# Reshaping a minibinder against a beta-galactosidase

A phenylalanine lies on a beta strand of the beta-galactosidase from a Xanthobacteraceae bacterium, among other aromatic and aliphatic side chains, with a lysine on a nearby loop. This surface was the target of a 93-residue helical minibinder.

Target sequence: MSKVAAWNGAMTFGTGGNFRNWARTGWSRPEADITWMEGPQATLEFSMPMPETDPVLALKVLPVKTNVVQQMFVYVNGRFVGFLLGKNDLEEYFVPVNREYFSSDGSRNALTFVCPYAVKPSDVGAGPDQRTLSFAFVTLSLRESSR

Starting binder: MSEVERLLLEALRTDDPEEQARLVREILRELLPPDFEIDDELLRDFVAAVHQLKKHPVFSLEDPDEQENFAKIVAFSFLQAIRREVRRRRRRR

Folding the sequences together gives this model.
Amino acid sequence: MSKVAAWNGAMTFGTGGNFRNWARTGWSRPEADITWMEGPQATLEFSMPMPETDPVLALKVLPVKTNVVQQMFVYVNGRFVGFLLGKNDLEEYFVPVNREYFSSDGSRNALTFVCPYAVKPSDVGAGPDQRTLSFAFVTLSLRESSR
Amino acid sequence: MSEVERLLLEALRTDDPEEQARLVREILRELLPPDFEIDDELLRDFVAAVHQLKKHPVFSLEDPDEQENFAKIVAFSFLQAIRREVRRRRRRR
């Protein structure tokens, strides 16, 4: 039986952070305090007891600095749960999630982030970076909304 | 459904760009405090977002309940974005 690393509901994305325990595809190399999504899609996988109440997913993310708004679609186990618009500054975003979208036995959950309008900064005059970027992640947490 | 959710779903289903922009302006009016202006940049950003959202696969499946749920999720995200915009403008005052 394949096992997925347990997650307690908090991740940090810097070089000293812990997100790589759960990272799958779509992540660039970590920087001191952040990791960029690279390409239009990134995934995290984890095991976790099914939440007792509908939780809120809190994402602290920085959109790539361009003159257009970045967009992220958020999925829990393939179910669309959230959408966010990012422009300018580092912000924290909140995505309420139906607890029933999480695996009932807690053995495997996937978070998928889809950013179809990711862009190379070099293509749009926003610096020399040739990676296809959308958002950099600082933290991700899962919080019980009724608390 | 809230008024914002209904307006958004209508905007996501409308093929006329002028009608879509009108609906987006109404959505922004509903979300912003009455004394805050809808400037050209804000309108452009949200019109562009709606244009891109119409391309989501949920609209290819022609499932009205799924489209309604999609609109509810997006409306919540628009509210959060507008709350951030309001905070930004208040810091400049």

That phenylalanine, target F83, met binder helices 3 and 5, while the lysine, target K87, paired with acidic side chains on helix 3. A script chose substitutions and applied each set to the working design, the best one so far. All structures and outcomes here were predicted by computer, and none was measured at the bench.

## Step 1: A48F

Predicted binding was unchanged by A48F in helix 3. The alanine had only grazed target Q71, whereas the phenylalanine reached target V68, and binder Q52 gained a hydrogen bond to target Y117. These additions brought no clear benefit, so the starting design stayed.

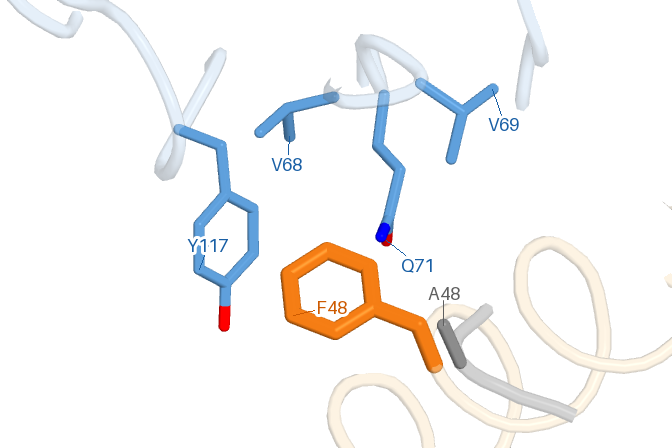
A48F near target V68, V69, Q71 and Y117, with the old side chain in gray, the new one in orange and target residues in blue. Each close-up shows one of several predicted models, with close polar atoms joined by dashes; a bond that most other predictions lack is treated as absent in the text.

## Step 2: E41R

E41R, also in helix 3, was expected to reduce affinity and was dropped. The glutamate had formed a salt bridge with target K87. Arginine put a positive charge beside that lysine, probably turning attraction into repulsion.

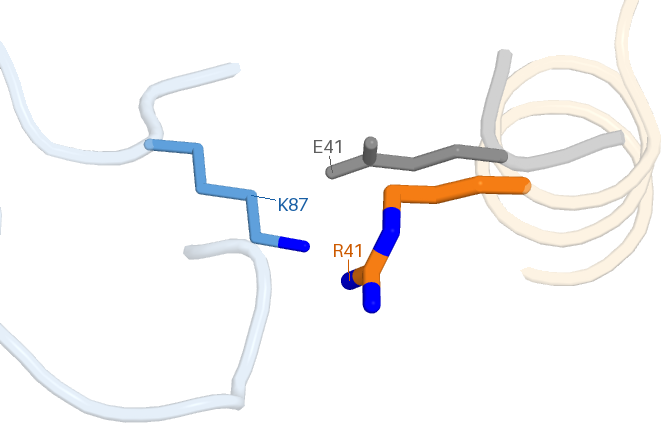
E41R beside target K87.

## Step 3: E41D, F78N and A81L

Together, E41D, F78N and A81L underperformed severely in silico. The variant could not be placed reliably on the target and was discarded. Previously, binder E41 had paired with target K87, while on helix 5, F78 had rested against target F83 and L85, and A81 against target L85. Putting polar asparagine on a greasy patch or crowding it with leucine could be costly, but the effects were not separated.

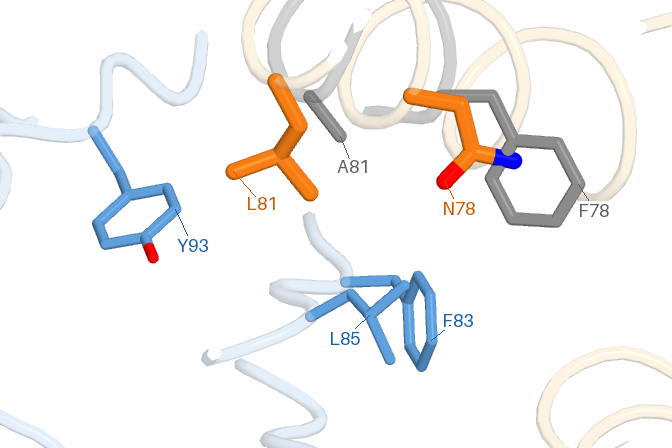
F78N and A81L with target F83, L85 and Y93.

## Step 4: I73N, V74Y and R87K

The helix 5 substitutions I73N, V74Y and R87K greatly reduced predicted binding and were rejected. Binder I73 had covered target F80, V81 and G82, binder V74 had touched target F83, and binder R87 had no lasting partner. Disrupted hydrophobic packing is a plausible cause, though no dependable complex emerged to confirm it.

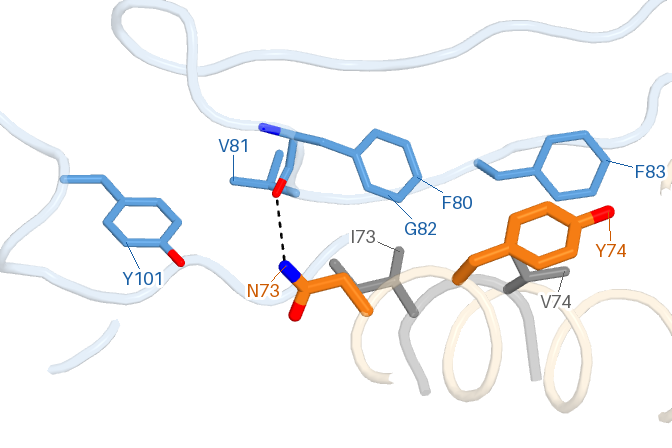
I73N and V74Y with target F80, V81, G82, F83 and Y101.

## Step 5: S2T

S2T made no appreciable difference in silico and was not kept. In this loop at the binder's N-terminus, neither serine nor threonine consistently met the target.

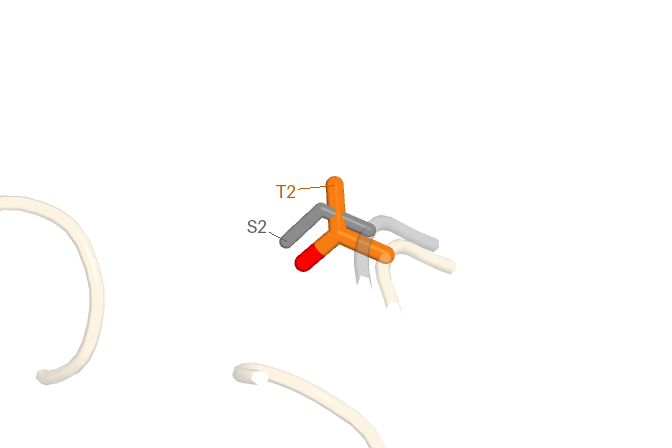
S2T, with no target residue near enough to draw.

## Step 6: S77Q

With S77Q in helix 5, the modelled interface improved greatly. Serine had touched target F83 and hydrogen-bonded to its backbone. Glutamine still lay against F83 but bonded to the backbone of target F94 instead. Its longer side chain may reach an available backbone group more comfortably, and an amide suits such partners because it can both donate and accept hydrogen bonds.

The surrounding packing shifted too. Binder A49 gained contact with target F83, while binder I73, V74 and F78 lost contact with target G82, F83 and L85, respectively. The S77Q variant became the working design.

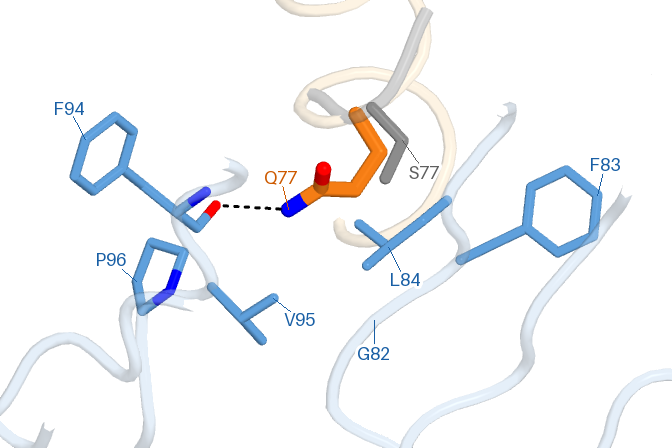
S77Q among target F83, L84, F94, V95 and P96.

## Step 7: D45W, Q52D and F76M

Combining D45W, Q52D and F76M was expected to reduce affinity sharply, and none was retained. On helix 3, W45 kept the aspartate's contact with target V69 and leaned on target L85 and K87, but lacked its salt bridge to K87. Binder Q52 had touched target Q71, P116 and Y117 and hydrogen-bonded to Y117; aspartate kept only the packing against Y117. On helix 5, M76 met target P96 as phenylalanine had.

Elsewhere, binder Q80 gained a hydrogen bond to the target F94 backbone and binder E85 a salt bridge to target K87, although binder R88 brought a like charge near that lysine. The polar losses on helix 3 may have outweighed the gains, but no single substitution can be blamed.

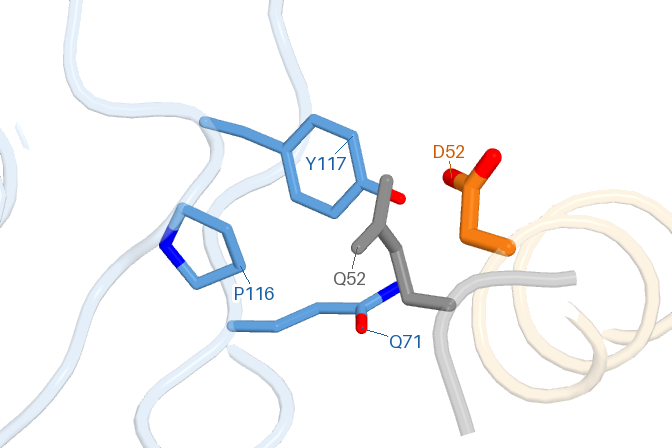
Q52D with target Q71, P116 and Y117.

## Step 8: E41D, N69W and Q77V

Predicted binding fell steeply with E41D, N69W and Q77V, so the working design stood. Binder E41 had paired with target K87, and N69 on helix 5 had only brushed target Y101. Valine cannot reproduce the side-chain hydrogen bond from binder Q77 to target F94. That is only one possible explanation, since the substitutions came together and the variant's placement was uncertain.

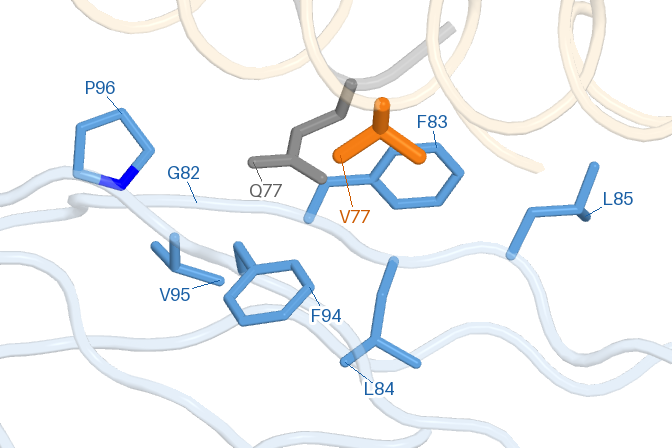
Q77V with target F83, L84, L85, F94 and P96.

## Step 9: E41F, R44F and F46Y

E41F, R44F and F46Y, all in helix 3, left predicted binding about the same and were not adopted. Neither new phenylalanine steadily engaged the target, so target K87 lost both its salt bridge with binder E41 and the nearby like charge of binder R44. Those changes may have offset each other, or the bridge may have mattered little. Binder Y46 preserved the contact with target L85, which binder F78 also regained.

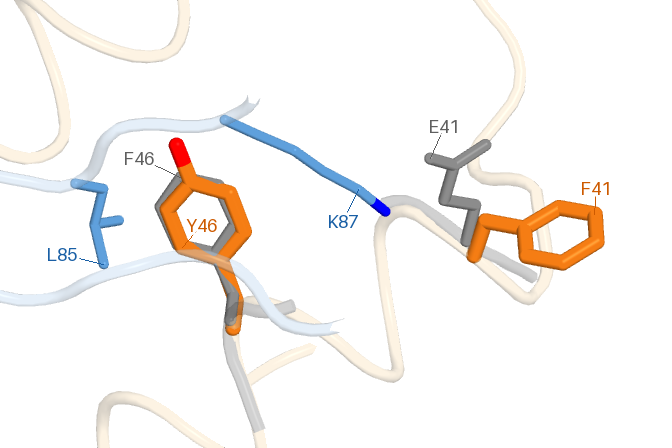
F46Y and E41F with target L85 and K87.

## Step 10: A49M, L53G and Q77K

The variant carrying A49M, L53G and Q77K underperformed by a wide margin in silico and was set aside. On helix 3, A49 had sat against target F83 and L85, and L53 against target F73 and F83. Binder Q77 had touched F83 as well, so all three altered that ring's surroundings. Crowding by methionine, a gap left by glycine or burial of lysine's charge could each contribute, but the predicted arrangement was too uncertain to tell.

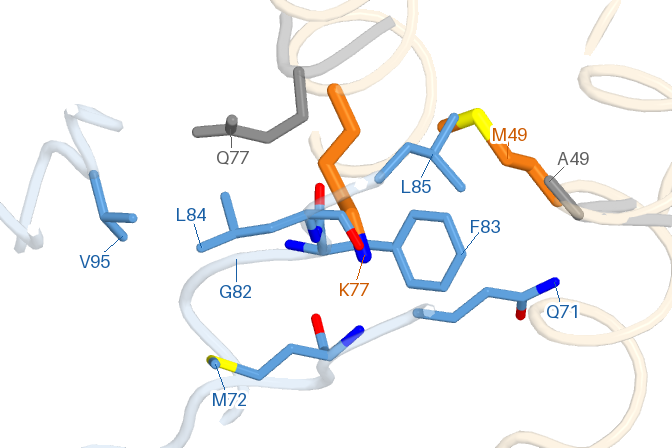
Q77K and A49M laid onto the earlier design's pose, near target Q71, F83, L84 and L85.

## Step 11: L53P

The modelled interface deteriorated markedly with L53P, and leucine stayed. Proline still touched target F73 and F83, but other contacts were reshuffled. Binder F46, A49 and V74 lost target L85, F83 and F80, respectively, while binder I73, V74 and F78 regained target G82, F83 and L85. Proline lacks the backbone NH used in helical hydrogen bonding, so it probably distorted helix 3.

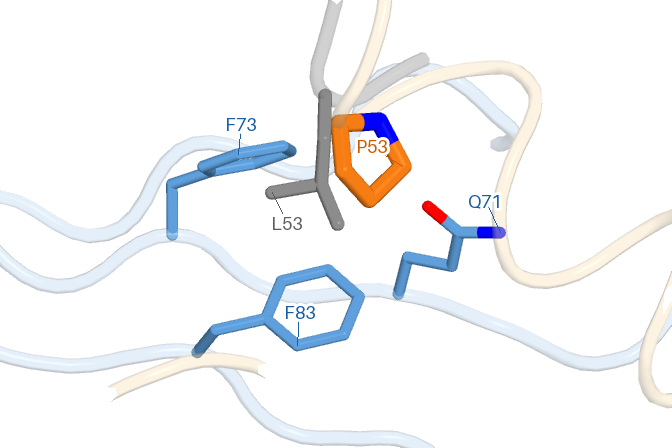
L53P with target Q71, F73 and F83.

## Step 12: I73Y

I73Y in helix 5 strongly reduced predicted binding and was not carried forward. Tyrosine kept isoleucine's contacts with target F80 and V81, reached target Y101 and hydrogen-bonded to the backbone of target N98. Meanwhile, binder F46 and A49 both lost contact with target L85. The larger ring may have shifted the binder, gaining local contacts at the expense of helix 3.

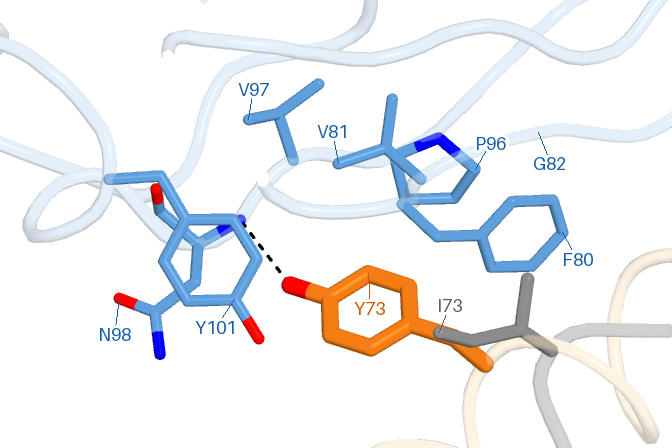
I73Y with target F80, V81, N98 and Y101.

## Step 13: L53E, F70P and A81T

A large loss of affinity was predicted for L53E, F70P and A81T, which were rejected. Binder L53 had lain against target F73 and F83, binder F70 had met target F80, and binder A81 had skimmed target L85. No trustworthy bound arrangement was found for the variant. A charge facing aromatic rings and a proline in helix 5 are both plausible liabilities.

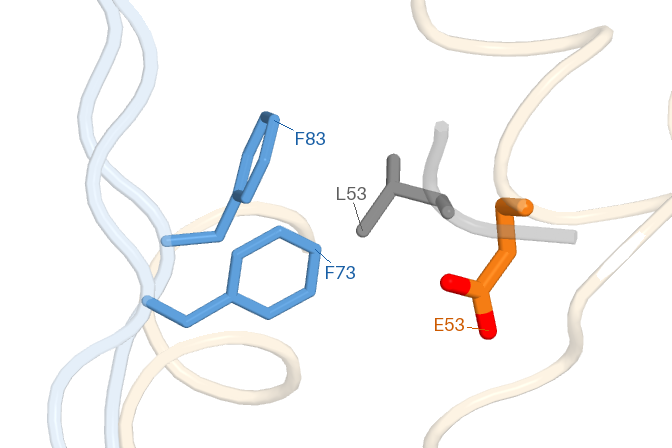
L53E laid onto the earlier design's pose, beside target F73 and F83.

## Step 14: A48F

A48F, now tried alongside Q77, again left predicted binding essentially unchanged. Alanine had made glancing contact with target Q71 and Y117, while phenylalanine settled against target V68 and Y117. Binder V74 and F78 also recovered target F83 and L85, respectively. The extra contacts did not translate into a gain, and the working design kept its alanine.

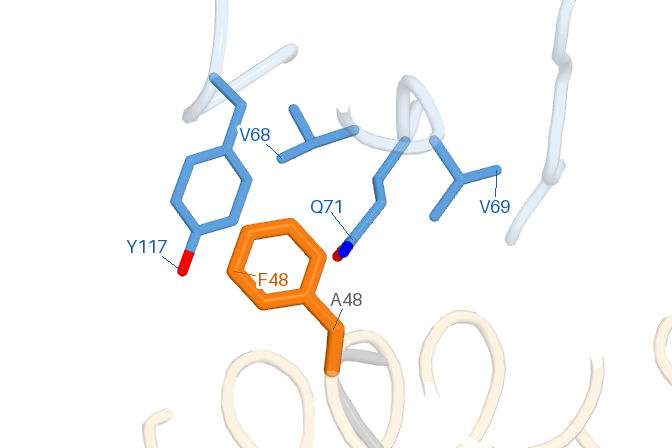
A48F with target V68, V69, Q71 and Y117.

## Step 15: E5D

E5D in helix 1 performed on a par with the working design in silico and was left out. Neither acid had a regular partner on the target. Binder F78 and A81 picked up contact with target L85, without evident benefit.

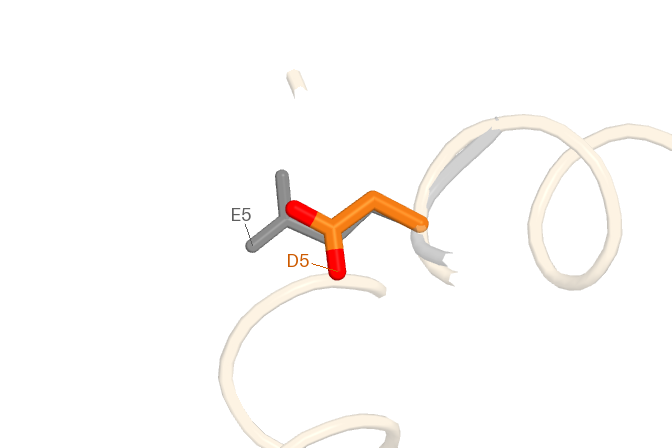
E5D, with no target residue close enough to show.

## Step 16: S2T, A48F and Q52T

S2T, A48F and Q52T together improved predicted binding, and all three were kept. Binder T2 made no stable target contact, and binder F48 again met target V68 and Y117. Compared with glutamine, T52 gave up target P116, retained the packing against target Q71 and Y117 and the hydrogen bond to Y117, and added a hydrogen bond to Q71 and contact with target F73.

Threonine offers both a hydroxyl and a methyl group, which may suit this partly polar, partly aromatic patch. The neutral results for S2T and A48F alone point toward Q52T, but it was never tested by itself and may depend on its companions.

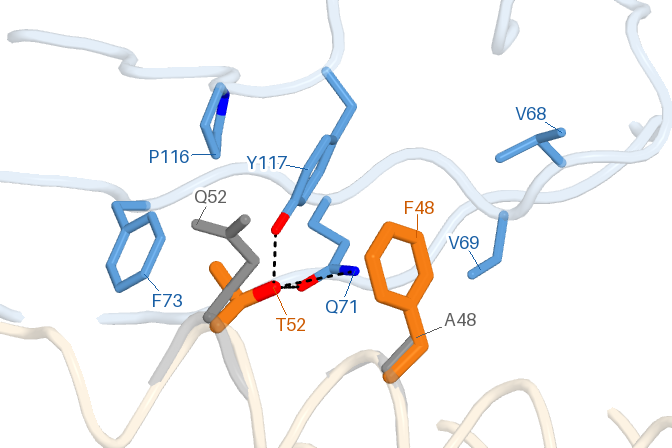
Q52T and A48F with target V68, Q71, F73, P116 and Y117.

## The final design: S2T, A48F, Q52T and S77Q

The design from step 16 was the best overall. It far outperformed the starting binder in silico, and its interface was predicted with confidence.

Final binder: MTEVERLLLEALRTDDPEEQARLVREILRELLPPDFEIDDELLRDFVFAVHTLKKHPVFSLEDPDEQENFAKIVAFQFLQAIRREVRRRRRRR

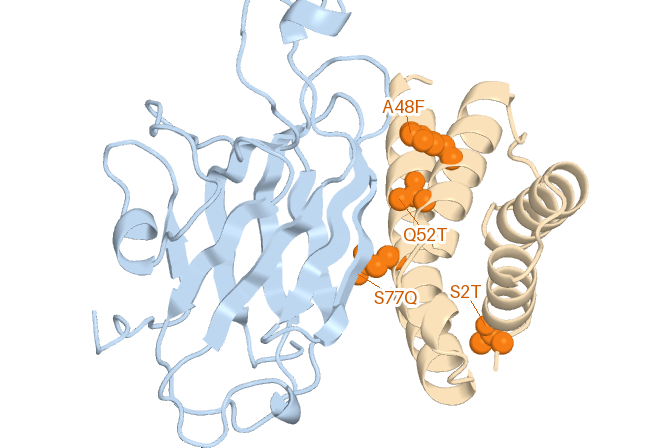
The whole final complex, with the target in pale blue, the binder in pale orange and the side chains that differ from the start as orange spheres.

## What this target wants from a binder

The predictions favor hydrophobic coverage of the target's strands. Binder F46, A49, L53 and F78 covered the patch formed by target F73, F83 and L85. Binder F70, I73 and V74 gathered around target F80, and binder F76 met target P96.

Among polar side chains, the clearest preference was for glutamine at binder position 77, within reach of the target F94 backbone. Threonine at binder position 52, bonding to target Q71 and Y117, was favored in the company of F48 and T2. Acidic binder residues 41 and 45 complemented target K87, although E41 was dispensable in one combination. Binder H56, against target F73 and Y75, and binder R84, against target E91 and Y93, were never varied.

The predictions argue against arginine at binder position 41, proline at 53 and tyrosine at 73. More tentatively, since these came in combinations, they discourage putting polar residues in place of the hydrophobic contacts or replacing Q77 with valine or lysine. Added bulk was no dependable route to better predicted binding, even when it created new contacts.